# Tuning a minibinder against the thioesterase YciA

The surface this binder covered on YciA, an acyl-CoA thioester hydrolase from Alphaproteobacteria, combined a helix beginning with two glycines, a neighbouring strand, and loops bearing phenylalanines and polar side chains. The binder was a three-helix protein of 75 residues.

Target sequence: MTDAPVTGHEVVHPGQGCSPQGELCVRTIAMPADTNQNGDIFGGWLLSQMDLAGSVFAYKTTLARNVTVAIEAMTFRKPVFVGDLVSVYGTQVRVGRTSITVRVEAWVQRRNETDIILVTDGNFTYVAIDDSGKPQPISVQSTTSV

Starting binder: SSREELMRRFEREARKILEELKKEFPDKAEKLERYYRGEVRSYEEFFKGIEKLTRSVVEAALALLREYMARVAER

A script chose the swaps, building each candidate on the parent, the best design so far. However plausible they look, all structures and binding effects here were computed, not measured.

## 1. K31L and Y35F

The predicted verdict on K31L with Y35F was a large setback. On the binder's second helix, Lys31 had grazed target Asn38, and Tyr35 had rested against target Asn36. Both swaps removed polar groups beside a polar loop, but the candidate could not be placed reliably, leaving the cause unclear.

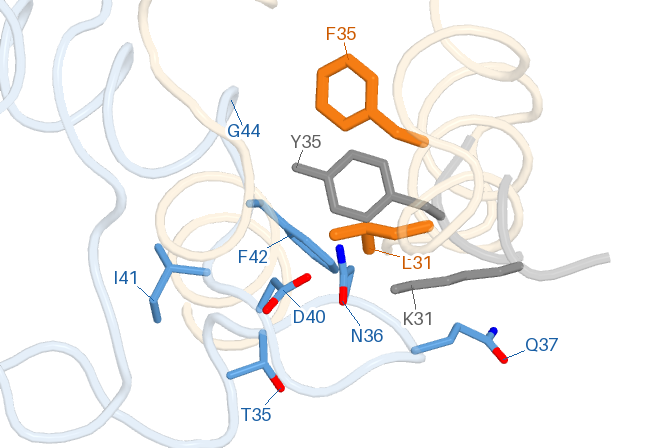
Y35F and K31L laid onto the parent's pose, with old side chains gray, new ones orange, and target residues, including Asn36, Asp40 and Phe42, blue. Each close-up shows one of several predicted models, with close polar atoms joined by dashes; the description keeps to bonds found in a majority of the models.

## 2. D27E and E67G

Here was the deal with D27E and E67G: the candidate was predicted to bind far better, and became the parent. Binder loop position 27 had no lasting contact before or after. On the third helix, Glu67 had leaned on target Phe76, which glycine only brushed. Binder Leu64 now reached target Gly43 and Phe76, and binder Ser56 hydrogen-bonded to the backbone of target Ile71. Clearing a charge from beside an aromatic ring may have helped, though neither swap was tested alone.

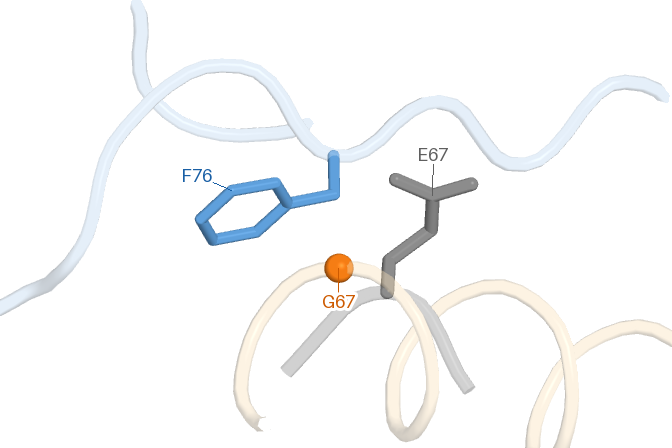
E67G beside target Phe76.

## 3. Y35V, V57Q and A63I

The candidate with Y35V, V57Q and A63I was a far weaker predicted binder than the parent. Binder Tyr35 had touched target Asn36 and Asp40, while binder Val57 had covered target Ala70 and Ile71. The binder shifted, and none of the new side chains found a steady partner. Polar glutamine may have suited that greasy strand patch poorly.

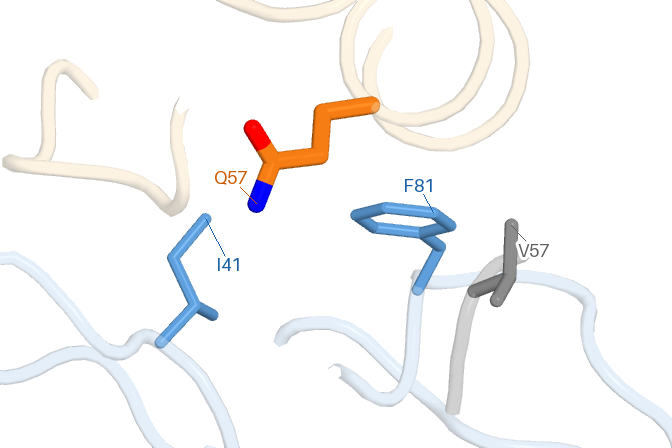
V57Q with target Ile41 and Phe81, the parent laid onto the new pose.

## 4. G38Y and T54D

What happened to predicted binding with G38Y and T54D was that it fell steeply. Binder Tyr38 settled against target Phe42. In the binder's loop, Thr54 had hydrogen-bonded to the backbone of target Val69; aspartate instead bonded farther along the strand, near target Glu72. Like charges repel, which may have contributed, and binder Ser56 also lost its hold on the strand.

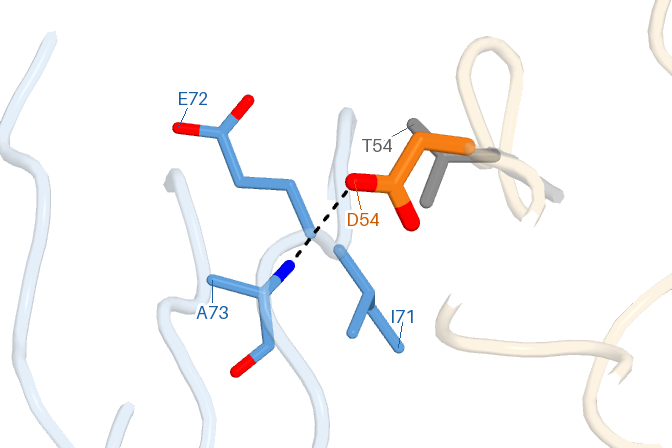
T54D with target Ile71, Glu72 and Ala73, the parent laid onto the new pose.

## 5. Y43S, V57L and A63L

With Y43S, V57L and A63L, the prediction was that the binder might well hold on far less avidly. Binder Tyr43 had covered target Gly43, Gly44 and Leu47, a span too wide for serine. The leucines added bulk where the parent faced target Ile71 and Met74. No dependable pose emerged to show which change mattered.

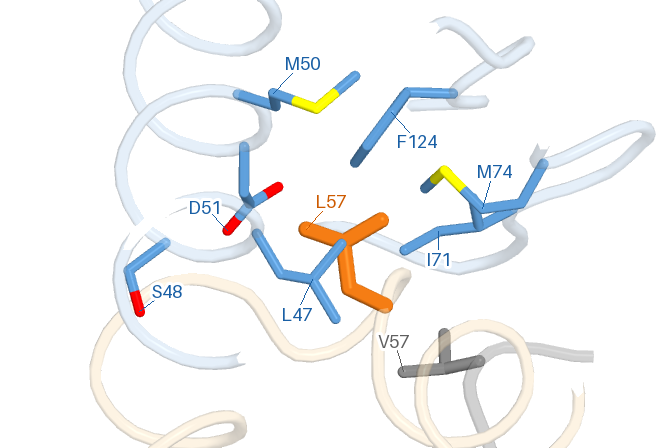
V57L laid onto the parent's pose, near target Leu47, Asp51 and Ile71.

## 6. E39D, E51D and S56A

E39D, E51D and S56A were expected to leave the binder far less able to bind. Binder Glu39 and Ser56 had hydrogen-bonded to the target backbone at Gly43 and Ile71 respectively, and binder Glu51 had touched target Val67. Aspartate has a shorter reach and alanine lacks a hydroxyl, so those bonds may have failed, though the new pose was uncertain.

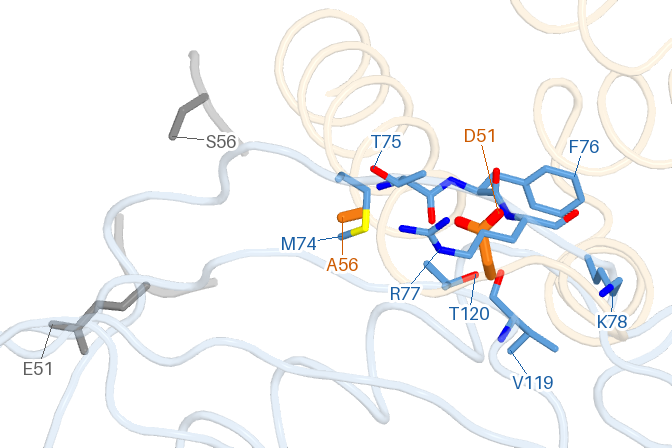
S56A and E51D laid onto the parent's pose, with target Met74, Phe76 and Thr120.

## 7. S42H and V57W

In sum, S42H with V57W was a neutral change in predicted binding. Binder His42 gave up serine's backbone hydrogen bond to target Gly44 but touched target Trp45. Binder Trp57 stretched beyond valine's reach to target Leu47, Asp51 and Thr68. Meanwhile binder Tyr43, Phe46 and Glu51 each lost contact area, so gains and losses may have cancelled.

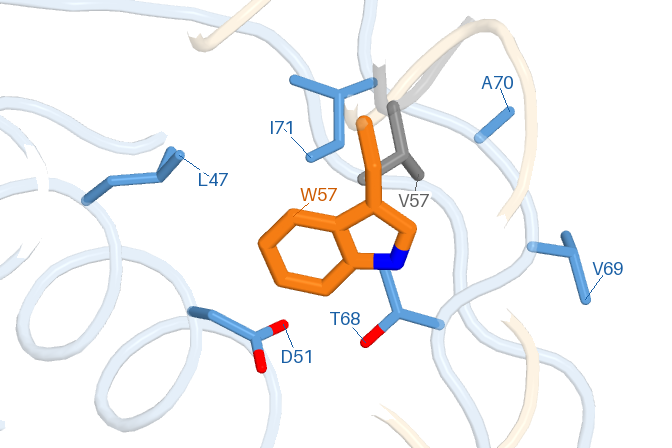
V57W among target Leu47, Asp51, Thr68 and Ile71.

## 8. Y35L, F46Y and S56L

The story with Y35L, F46Y and S56L was far worse modelled binding. Binder Phe46 had nestled against target Leu47, Ser48, Asp51 and Ile71, where an added hydroxyl might be hard to accommodate. The leucines removed the binder's ring at 35 and its strand-bonding hydroxyl at 56. Without a trustworthy pose, these remained only possible causes.

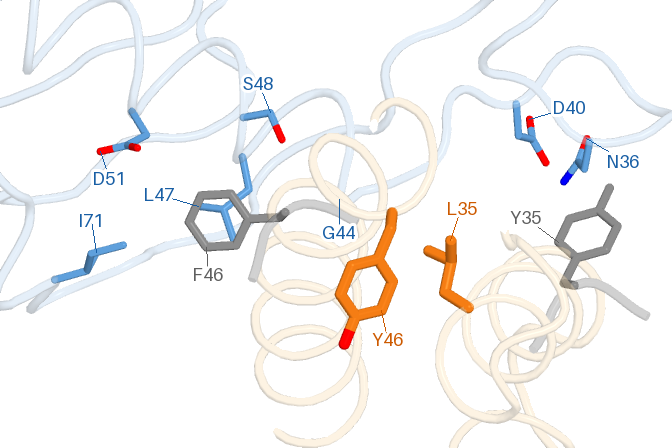
F46Y and Y35L laid onto the parent's pose, near target Asn36, Asp40, Leu47 and Asp51.

## 9. F46M, V57W and Y68Q

The candidate with F46M, V57W and Y68Q was much like the parent in predicted binding. Binder Met46 kept a hydrophobic contact with target Leu47, and binder Trp57 again bridged the target's helix and strand. Binder Gln68 retained only target Phe76 among tyrosine's partners, and binder Thr54 lost its backbone bond. Tryptophan's broader packing may have offset those losses.

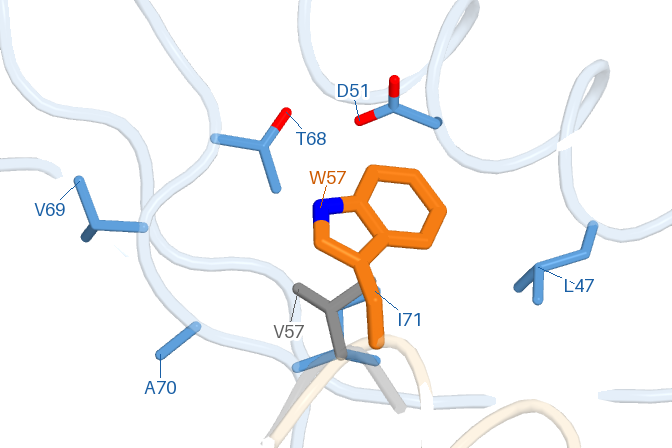
V57W with target Leu47, Asp51 and Thr68 through Ile71.

## 10. A60L and Y68W

With A60L and Y68W, computed binding went sharply down. Both swaps enlarged side chains on the third helix, where Ala60 had sat against target Ile71 and Met74, and binder Tyr68 against target Gly43, Phe76 and Pro79. Crowding was a plausible cause, but no reliable complex was available to confirm it.

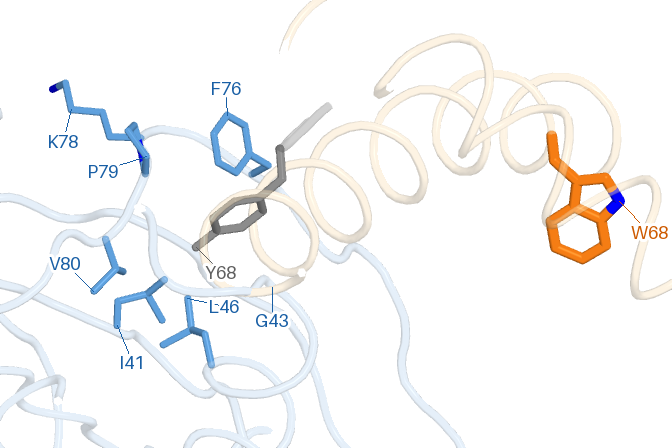
Y68W laid onto the parent's pose, near target Gly43, Phe76 and Pro79.

## 11. A60V and G67S

With A60V and G67S, modelling suggested the binder might well bind far less avidly. The binder moved, and Val60 met target Gly44 and Leu47 instead of Ile71 and Met74. Binder Ser67 lost glycine's light touch on target Phe76. Perhaps even small additions kept this helix face from seating as before.

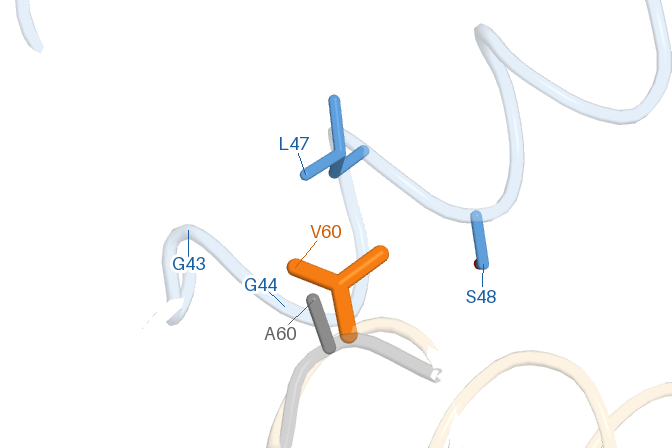
A60V with target Gly44 and Leu47, the parent laid onto the new pose.

## 12. Y35T, L64M and R71K

Y35T, L64M and R71K were predicted to leave the binder about as able to bind. Binder Thr35 and Lys71 only skimmed loops their predecessors had pressed against. Binder Met64 traded target Phe76 for Met74 and Thr120, while binder Tyr68 gained hydrogen bonds to target Asn36 and Asp40, possibly compensating. In this combination, a ring at 35 was dispensable.

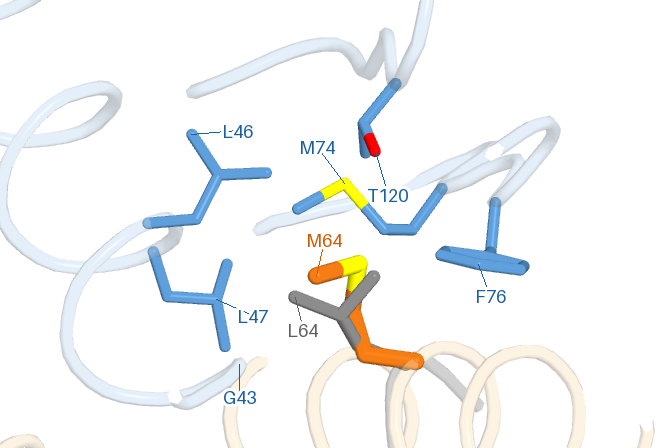
L64M among target Gly43, Leu47, Met74 and Thr120.

## 13. G38Y and R75N

The predicted verdict on G38Y with R75N was neutral. Binder Tyr38 lay against target Phe42, which glycine had hardly reached, while binder Asn75 lost arginine's salt bridge to target Asp40. Since G38Y was tolerated here, T54D looked the likelier source of trouble in candidate 4.

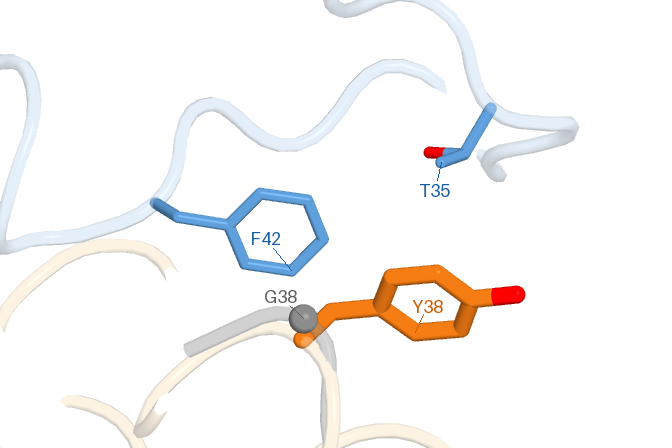
G38Y beside target Thr35 and Phe42.

## 14. E51A, V57W and A61Q

Here was the deal with E51A, V57W and A61Q: far worse predicted binding. Binder Glu51 had rested on target Val67, and binder Ala61 had grazed target Leu47. No convincing pose emerged. V57W had been tolerated twice, so suspicion fell on trimming position 51, putting a larger polar group at 61, or the combination.

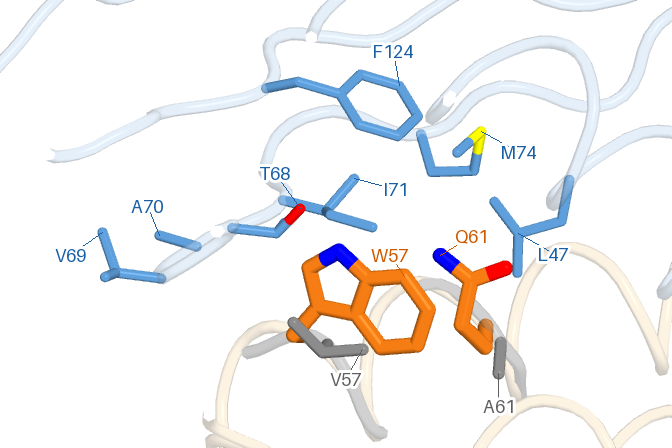
V57W and A61Q laid onto the parent's pose, near target Leu47, Ile71 and Met74.

## 15. Y43L, L64Y and R71D

The candidate with Y43L, L64Y and R71D was a stronger predicted binder than the parent, and replaced it. Binder Tyr64 kept leucine's contacts with target Gly43, Leu47 and Phe76 and added Leu46 and Thr120. Binder Leu43 only skimmed the helix that tyrosine had covered, and binder Asp71 kept target Phe76 but lost Pro79. Binder Tyr68 also gained a hydrogen bond to target Asp40. The ring at 64 may have filled the space between target helix and loop more fully, but the three swaps shared the credit.

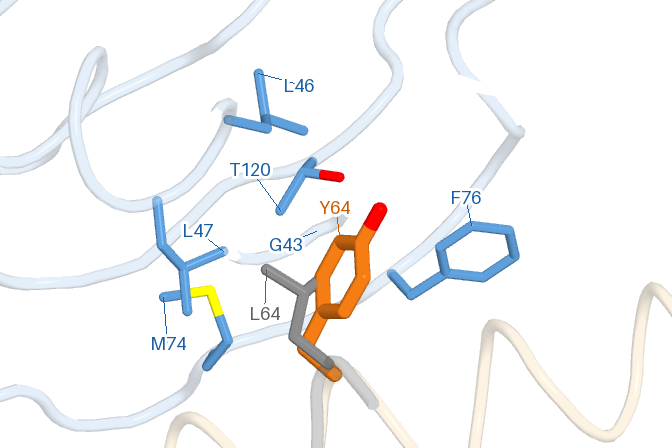
L64Y among target Gly43, Leu46, Leu47, Phe76 and Thr120.

## 16. E39A and Y68K

What happened to modelled binding with E39A and Y68K was that it plunged. Binder Ala39 lost glutamate's hydrogen bond to the backbone of target Gly43 and most of its contact with Phe42. Binder Lys68 formed a salt bridge with target Asp40, replacing tyrosine's hydrogen bonds to Asn36 and Asp40. The new charge pair apparently could not repay those losses.

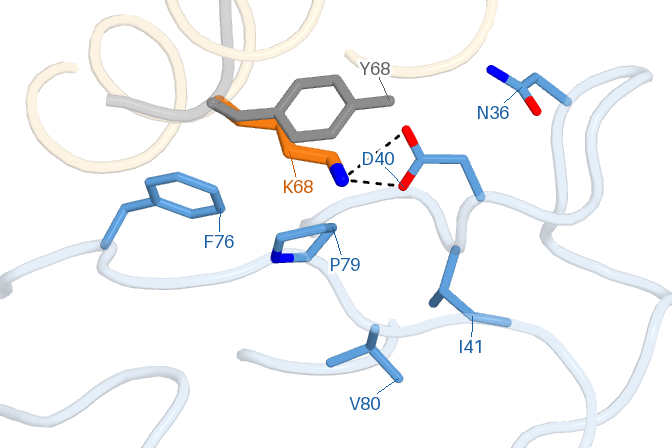
Y68K near target Asn36, Asp40 and Phe76.

## 17. S42T, F46T and G67T

With S42T, F46T and G67T, the binder might well, by prediction, bind far less avidly. Binder Thr42 lost serine's backbone bond to target Gly44; binder Thr46 made one there but no longer reached target Ile71. Binder Thr67 pressed on target Phe76, while binder Tyr64 lost target Leu46 and Leu47. Poorer hydrophobic packing was a likely explanation.

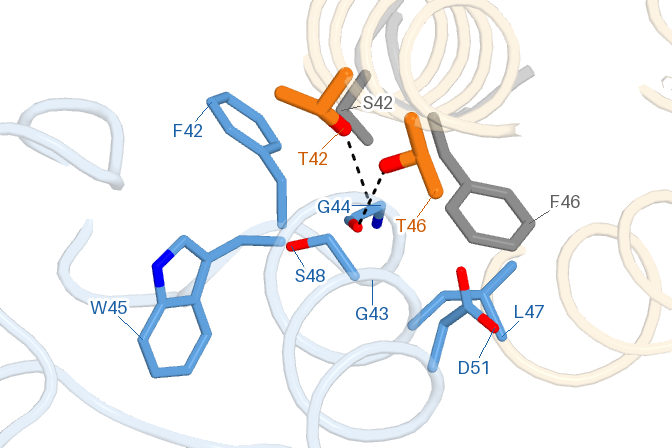
F46T and S42T with target Phe42, Gly44, Leu47 and Ser48.

## 18. R9Y, R41K and A63K

R9Y, R41K and A63K were expected to leave binding about as it was. Binder positions 9 and 41 had no persistent target contact either way. Binder Lys63 lay against target Met74, which alanine had only brushed, but the extra contact brought no evident benefit.

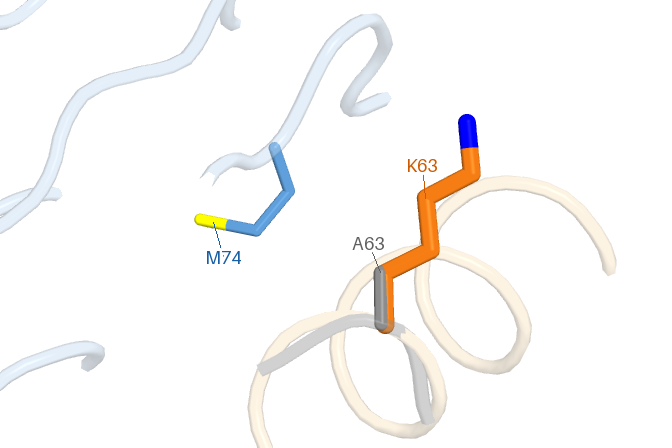
A63K beside target Met74.

## 19. E39S, I50H and R75W

In sum, E39S, I50H and R75W were a predicted setback. Binder Ser39 lost the backbone bond to target Gly43. Binder His50 kept isoleucine's contact with target Thr68 and hydrogen-bonded to target Asp51, while binder Trp75 exchanged a salt bridge for packing against target Asp40 and Pro79. Losing that bridge had been tolerated before, making position 39 a reasonable suspect.

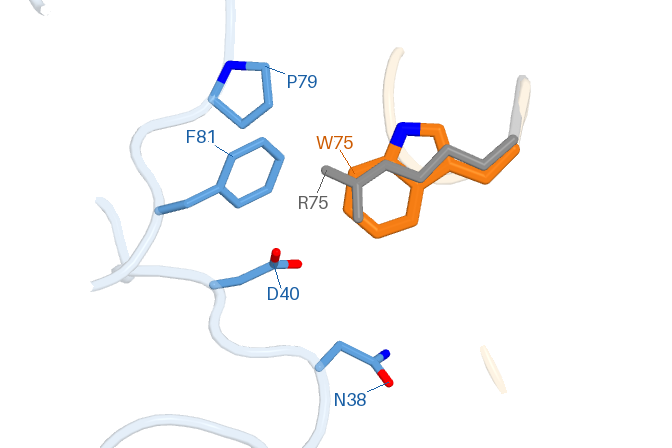
R75W near target Asp40, Pro79 and Phe81.

## What YciA wanted from a binder

The best design was candidate 15, carrying D27E and E67G along with Y43L, L64Y and R71D. It was predicted to bind far better than the start, with a confidently modelled interface.

Final binder: SSREELMRRFEREARKILEELKKEFPEKAEKLERYYRGEVRSLEEFFKGIEKLTRSVVEAALAYLRGYMADVAER

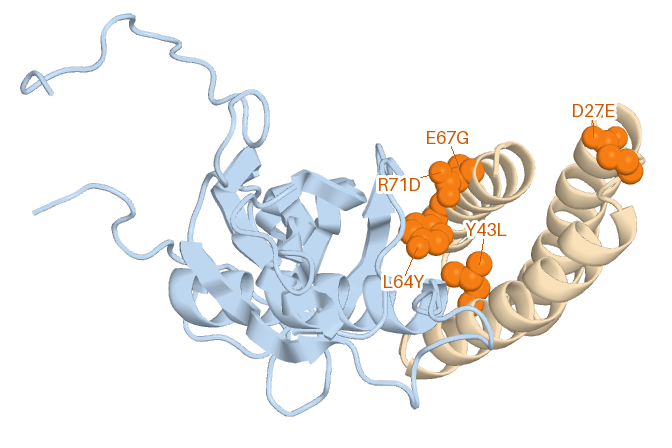
The final complex, with the target pale blue, the binder pale orange, and side chains that differ from the start as orange spheres.

The predictions favored a hydrophobic centre, with binder Phe46, Val57, Ala60 and Tyr64 covering target Leu47, Ile71, Met74 and Phe76. Methionine at binder positions 46 or 64 and tryptophan at 57 were tolerated in some combinations, without gain.

Around that centre, they favored side chains able to hydrogen-bond to the target's backbone: binder Glu39 and Ser42 at the glycines opening the target helix, and binder Thr54 and Ser56 along the strand. Binder Tyr68 offered both a ring for target Phe76 and a hydroxyl for target Asn36 and Asp40.

Because swaps always came in groups, lessons about single positions remained inferences. With that caution, the predictions favored keeping binder positions 60 and 67 as small as alanine and glycine, and disfavored shortening Glu39, removing the hydroxyl at 54 or 56, or putting a polar group at 46.